# Changing an antibody Fv against translation initiation factor 1A

The target was the S1-like domain of translation initiation factor 1A from Aeropyrum pernix.

Target sequence: GEMPLPSEDEGTMLCIVQRVVGAGFLEVLCTDGEVYMARIPGKMRRRVWMREGDVVLFLPWGTADKKGEVVYRYL

Starting Fv, with heavy (HC) and light (LC) chains each numbered sequentially: VH: QVQLVQSGAEVKKPGSSVKVSCKASGYTYSSLDISWVRQAPGQGLEYLGYILSGIDKINYNDKFKGRVTITADKSTSTAYMELSSLRSEDTAVYYCARLVYSGGTWQISVWGQGTMVTVSS VL: DVVMTQSPLSLPVTLGQPASISCRSSQSLLDSNGNNLLYWFQQRPGQSPRRLIYKGSKRSSGVPDRFSGSGSGTDFTLKISRVEAEDVGVYYCMQSLQLPWTFGQGTKLEIK

Here is the predicted structure of the unmutated complex.
């Protein structure tokens, strides 16, 4: 499909990877000015190399520990 | 875009149960967060409950507590709402609606097409 | 439960003219972050609801700019600056501050 864009209707926002934490997680800084812990889905983890400075589309889970998931990695 | 596709119309007898499905399709996410709302003919909208499957949290409107069961199957991206002990006043269109977390709050975003449930003898 | 009261319940409007719908809640909808947890949905005849406005004043993606939401606390207004034929339907406000989430009674917008 087409490259997804951030949308408040879908709950997604753009974030920049700050560091690779391990165990399938990234620390990301997002357009709301907040830092989140972003899980890389297993399917994406096998296909996509994530590194500091990458731009990702992020969906927060609404938890107090500020976790969520990576939806897309931009090139 | 995410789309919600619901199961087809149902005709039920009083005292029976109905289970409505809501499948997320298109560009989907690993979490499945769905609210349920109904609308009796010619009437307004009434909240039934929600499931936040990413964090295993469920809420039911106390008006329906004990009769409504909401579940999700993340592997098929499908949520379910079951209403038991049906009465004629449960005749309504049943909607699912996607929940998104944005700006610090949970919000209804997109709605399914609705499922007409008719309860009659 | 938070009671949501809409007025008017029936709103006949001439094409091209403005329309205004009021929604009052029985308690403030302002959360601790300063957000008004108030929505406006549009339901066209025979269709499912569509979100128009969230957080009291923010327009959803794809909603024309002739729709605007205003107000804070307990008093909210949906305005349509210039009514078009496609705007026919029932408009609902909803609050999400307290469970159970509750809706207004609906306002049926009709073209004269």

All structures and outcomes came from computing and comparing models of the complex, and none was measured.

## 1. HC Y29W and LC S61R

Computed against the starting design, HC Y29W with LC S61R was probably negative for binding. HC Y29 had hydrogen-bonded to target E10 and packed against T12, L59 and V71. Tryptophan kept target L59 and V71 and reached E69, but lost T12 and the hydrogen bond. LC R61 kept the backbone bond to target D9, and LC K58 gained a salt bridge to target E8. The tyrosine hydroxyl may have mattered, but neither change was tested alone.

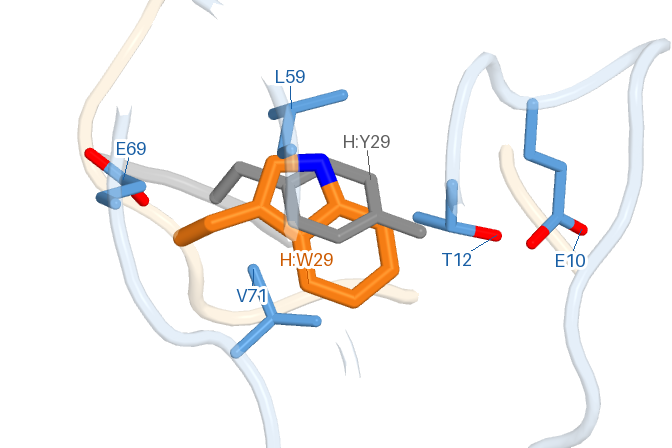
HC Y29W near target E10, T12, L59, E69 and V71, with the old side chain gray, the new one orange and target residues blue. Each close-up shows one of several predicted models, with close polar atoms joined by dashes; a bond that most other predictions lack is treated as absent in the text.

## 2. HC V100R

Here HC V100R sharply lowered predicted binding. Valine had rested against target E10 and G11, whereas the arginine variant could not be placed reliably on the target. A long, charged side chain probably fitted poorly so near the target backbone, despite the acidic residues nearby.

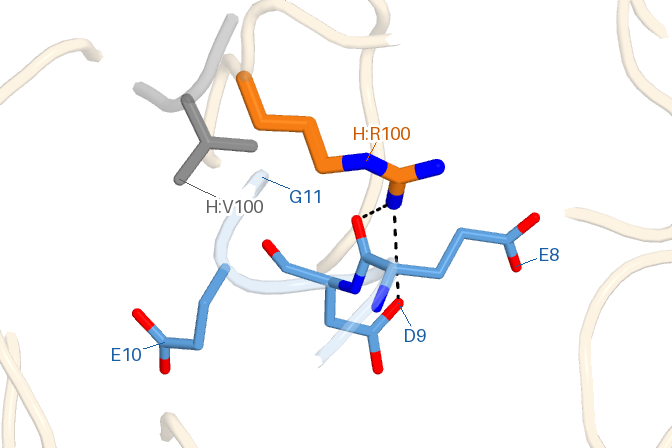
HC V100R beside target E8, D9, E10 and G11.

## 3. HC W106H

HC W106H was slightly favorable for predicted binding and was carried forward. In CDR-H3, tryptophan had lain against target W61 and G62. The smaller, more polar histidine kept the G62 contact and hydrogen-bonded to the W61 backbone. Elsewhere, HC S31 gained hydrogen bonds to target E69, and HC V2 met target E10. These additions may have outweighed the lost packing.

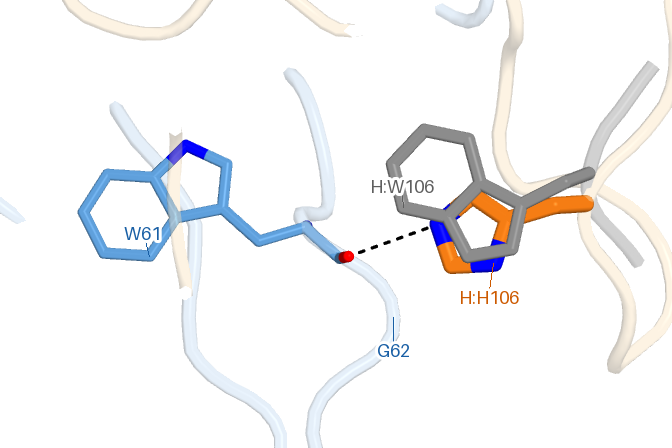
HC W106H beside target W61 and G62.

## 4. HC V100E

Compared with the best design so far, HC V100E was strongly negative for computed binding. Valine's packing against target E10 and G11 again gave way to an uncertain binding position. With both charges faring badly, the site appeared to need a compact, nonpolar residue.

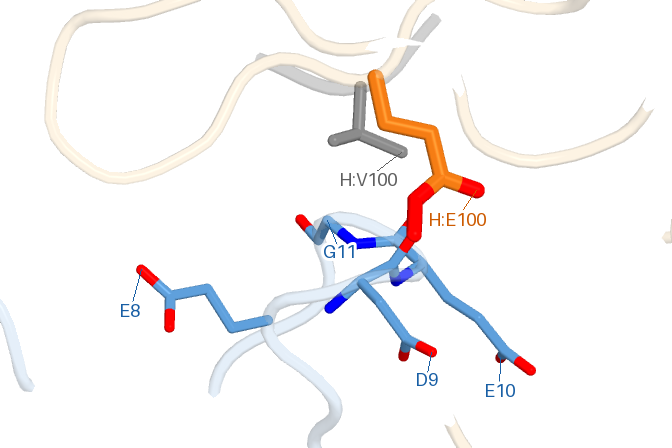
HC V100E beside target E8, D9, E10 and G11.

## 5. HC Y101F and LC G56A

Here HC Y101F with LC G56A kept predicted binding steady, and the pair was not retained. Phenylalanine covered target P60 and G62 as tyrosine had, suggesting that the ring mattered more than its hydroxyl. LC position 56 made no lasting target contact as either residue.

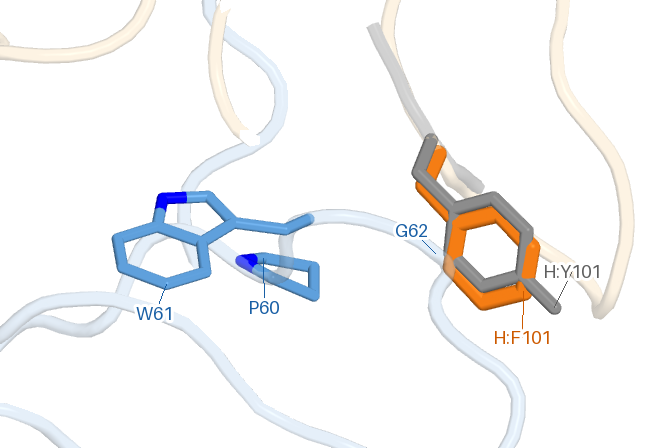
HC Y101F beside target P60, W61 and G62.

## 6. HC R98W and HC Y101S

HC R98W with HC Y101S was unfavorable for modelled binding. HC W98 preserved arginine's packing against target E10 and its bond to that residue's backbone. HC S101, however, only grazed target P60, W61 and G62. Hydrogen bonds from HC H106 to target W61 and from LC Y54 to target E8 also disappeared, although HC S30 gained one to target R39. Removing the ring at HC 101 was a plausible cause, but was not isolated.

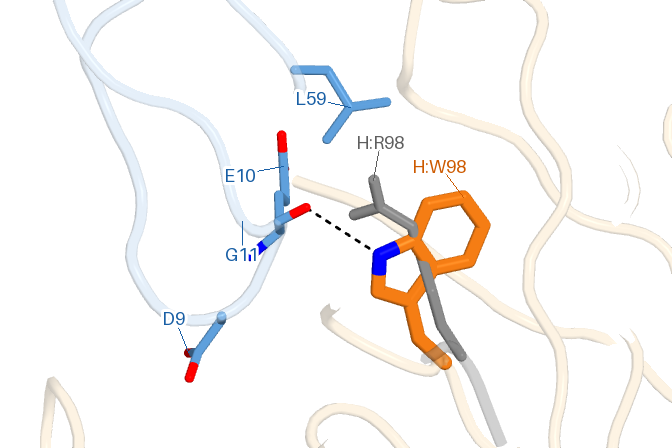
HC R98W beside target D9, E10, G11 and L59.

## 7. HC S53T

Computed against the best design so far, HC S53T was positive for binding and was kept. Neither residue at this CDR-H2 position touched the target consistently, so direct contacts did not explain the gain. Elsewhere, HC R98 formed a salt bridge with target E10, and HC Y101 reached target W61. Threonine's extra methyl group may have helped settle the neighboring loops.

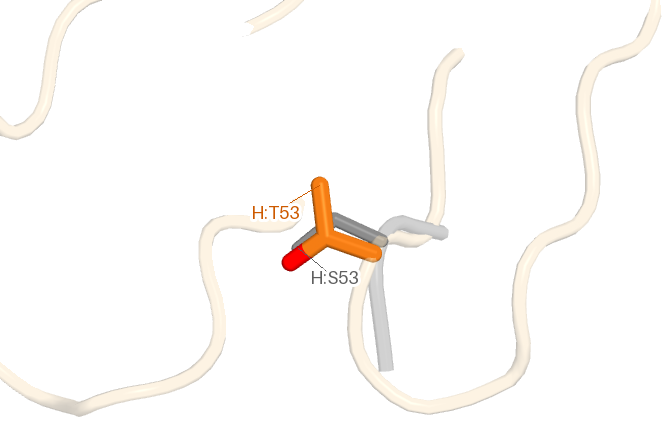
HC S53T, with no target residue close enough to be drawn.

## 8. HC S30T and HC S31T

Here HC S30T with HC S31T left predicted binding about level, and the serines stayed. Both threonines preserved the backbone and hydroxyl hydrogen bonds to target E69. HC T30 added packing with target P41 and E69, and HC T31 with target W61, while HC Y27 lost target P4. Either small hydroxyl residue seemed to suit this carboxylate.

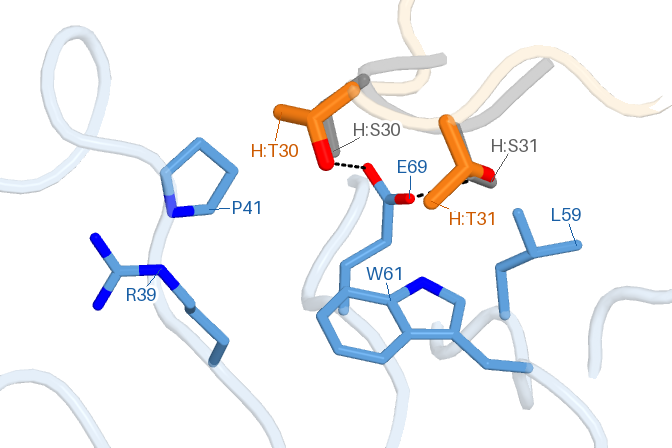
HC S30T and HC S31T beside target R39, P41, L59, W61 and E69.

## 9. HC Y27M and LC Y54R

HC Y27M with LC Y54R was unfavorable for predicted binding. Methionine gave up the contact between HC Y27 and target P4. In the LC framework, arginine replaced tyrosine's hydrogen bond to target E8 with a salt bridge and packing. Meanwhile, HC V2 and HC Y29 lost their hydrogen bonds to target E10. The new charge pair apparently did not offset these losses, though neither change could be blamed individually.

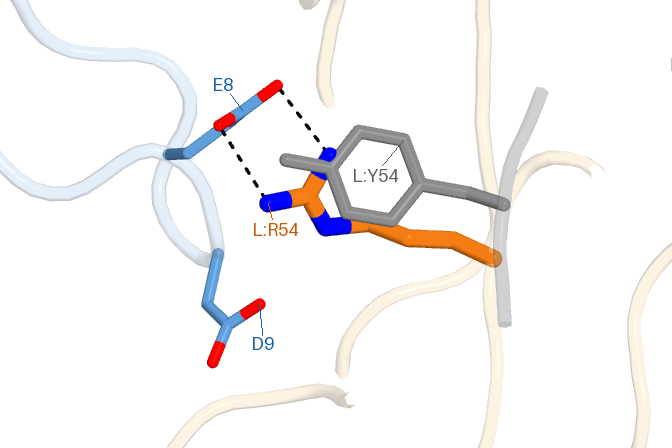
LC Y54R beside target E8 and D9.

## 10. HC Y101F

Computed alone against the best design so far, HC Y101F was flat for binding and was not adopted. Both rings packed against target P60, W61 and G62. Elsewhere, contacts with target E8 were gained while some with E10 and P4 were lost. As in trial 5, the hydroxyl seemed dispensable.

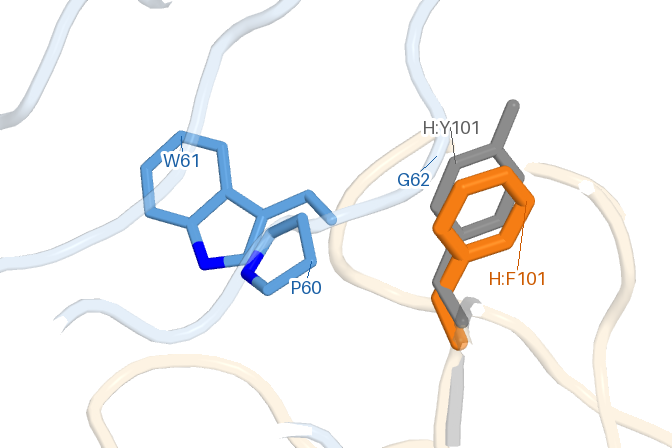
HC Y101F beside target P60, W61 and G62.

## 11. HC S31L and HC R98A

Here HC S31L with HC R98A held modelled binding roughly steady, and neither was kept. Leucine traded serine's hydrogen bonds to target E69 for nonpolar contact with L59 and W61. Alanine lost all of arginine's contacts with target E10. The Fv also shifted, bringing HC Y27 and the HC T28 backbone to target E10, which may have compensated.

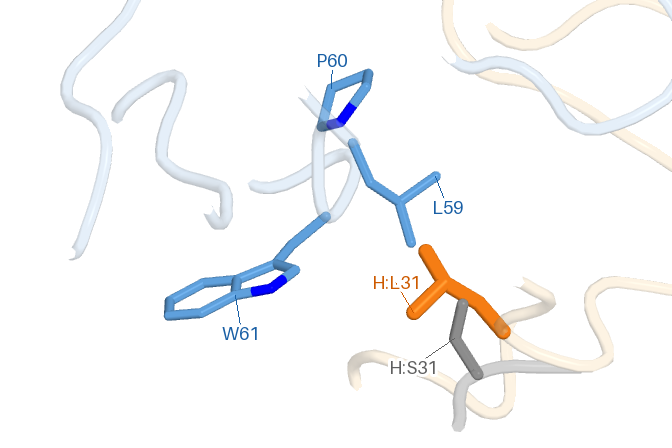
HC S31L beside target L59, P60 and W61, with the old binder laid onto the new pose.

## 12. HC S31A and HC D33G

HC S31A with HC D33G was highly unfavorable for predicted binding. Alanine touched target W61 but lost the bonds to E69, while HC V2 and HC Y27 lost target E10 and P4, respectively. HC position 33 had no stable target contact before or after. Since trial 11 had tolerated losing the same E69 bonds, flexible glycine may have loosened CDR-H1, but its effect was not isolated.

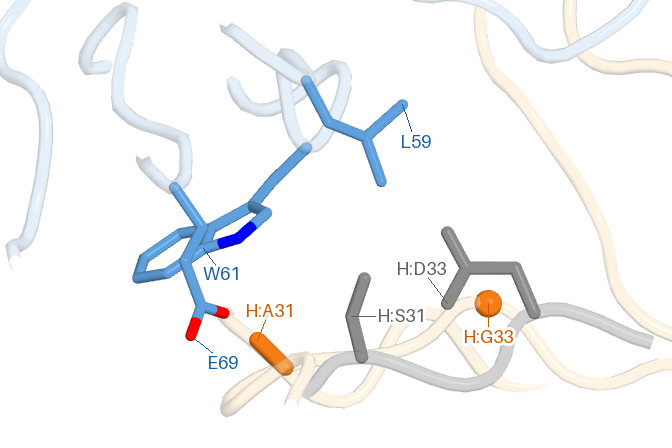
HC S31A and HC D33G with target L59, W61 and E69.

## 13. HC H106W

Against the best design so far, the reversal HC H106W was slightly negative for computed binding. Tryptophan packed against target W61 instead of bonding to its backbone, and HC R98 lost its salt bridge and packing with target E10. The small preference for histidine agreed with trial 3.

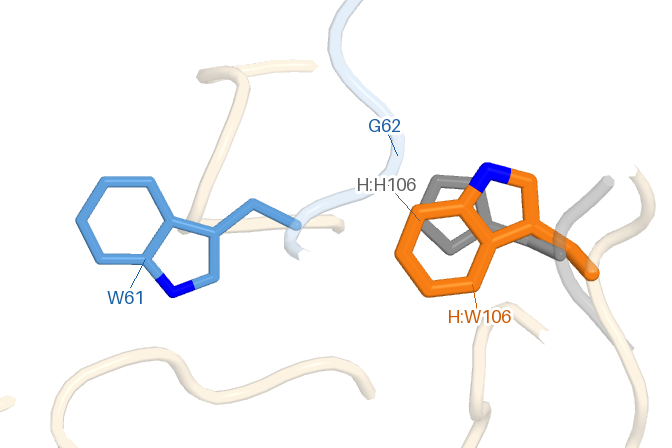
HC H106W beside target W61 and G62.

## 14. HC T28I and HC H106W

Here HC T28I with HC H106W raised predicted binding, and both were kept. HC T28 had made no persistent target contact, whereas isoleucine packed against V71 on a target strand. HC W106 covered target W61 and G62, and some packing with target E10 and P4 was lost. Because HC H106W alone had been slightly unfavorable, the gain pointed to isoleucine, probably through its hydrophobic contact.

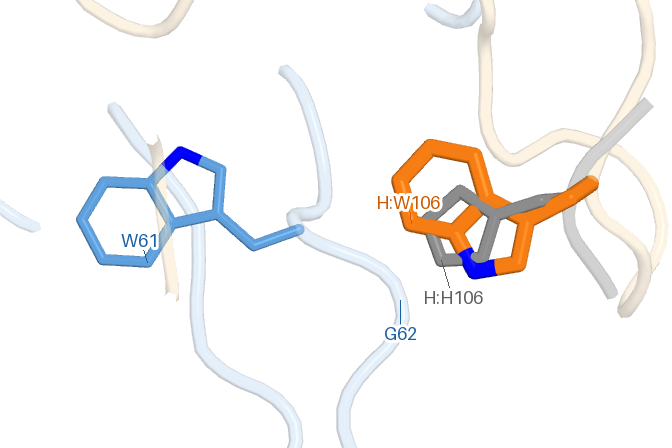
HC H106W beside target W61 and G62.

## The best design and what the target favored

Trial 14 gave the best design overall, differing from the start only by HC T28I and HC S53T. Its predicted binding was far better than the starting design's, with moderate confidence in the modelled interface.

Final Fv: VH: QVQLVQSGAEVKKPGSSVKVSCKASGYIYSSLDISWVRQAPGQGLEYLGYILTGIDKINYNDKFKGRVTITADKSTSTAYMELSSLRSEDTAVYYCARLVYSGGTWQISVWGQGTMVTVSS VL: DVVMTQSPLSLPVTLGQPASISCRSSQSLLDSNGNNLLYWFQQRPGQSPRRLIYKGSKRSSGVPDRFSGSGSGTDFTLKISRVEAEDVGVYYCMQSLQLPWTFGQGTKLEIK

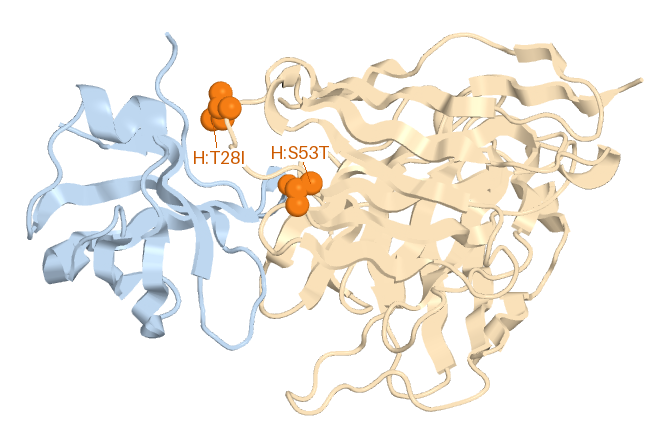
The whole final complex, with the target pale blue, the binder pale orange and the changed side chains, HC I28 and HC T53, as orange spheres.

Along the target's strands, the predictions favored hydrophobic HC I28 against V71, probably tyrosine at HC 29 over target T12, L59 and V71, and small hydroxyl residues at HC 30 and 31 for target E69. Target P60 to G62 suited tyrosine or phenylalanine at HC 101 and histidine or tryptophan at HC 106. Threonine was preferred at HC 53 despite making no steady contact.

The target's acidic helical stretch, E8 to E10, was met by basic HC R98 and LC R51, hydrogen bonds from HC S102, LC Y54 and LC S61, and compact, nonpolar HC V100.

The predictions argued most clearly against a charged residue at HC 100. Paired changes also cautioned, less directly, against glycine at HC 33 and against removing the rings at HC 101, HC 27 or LC 54.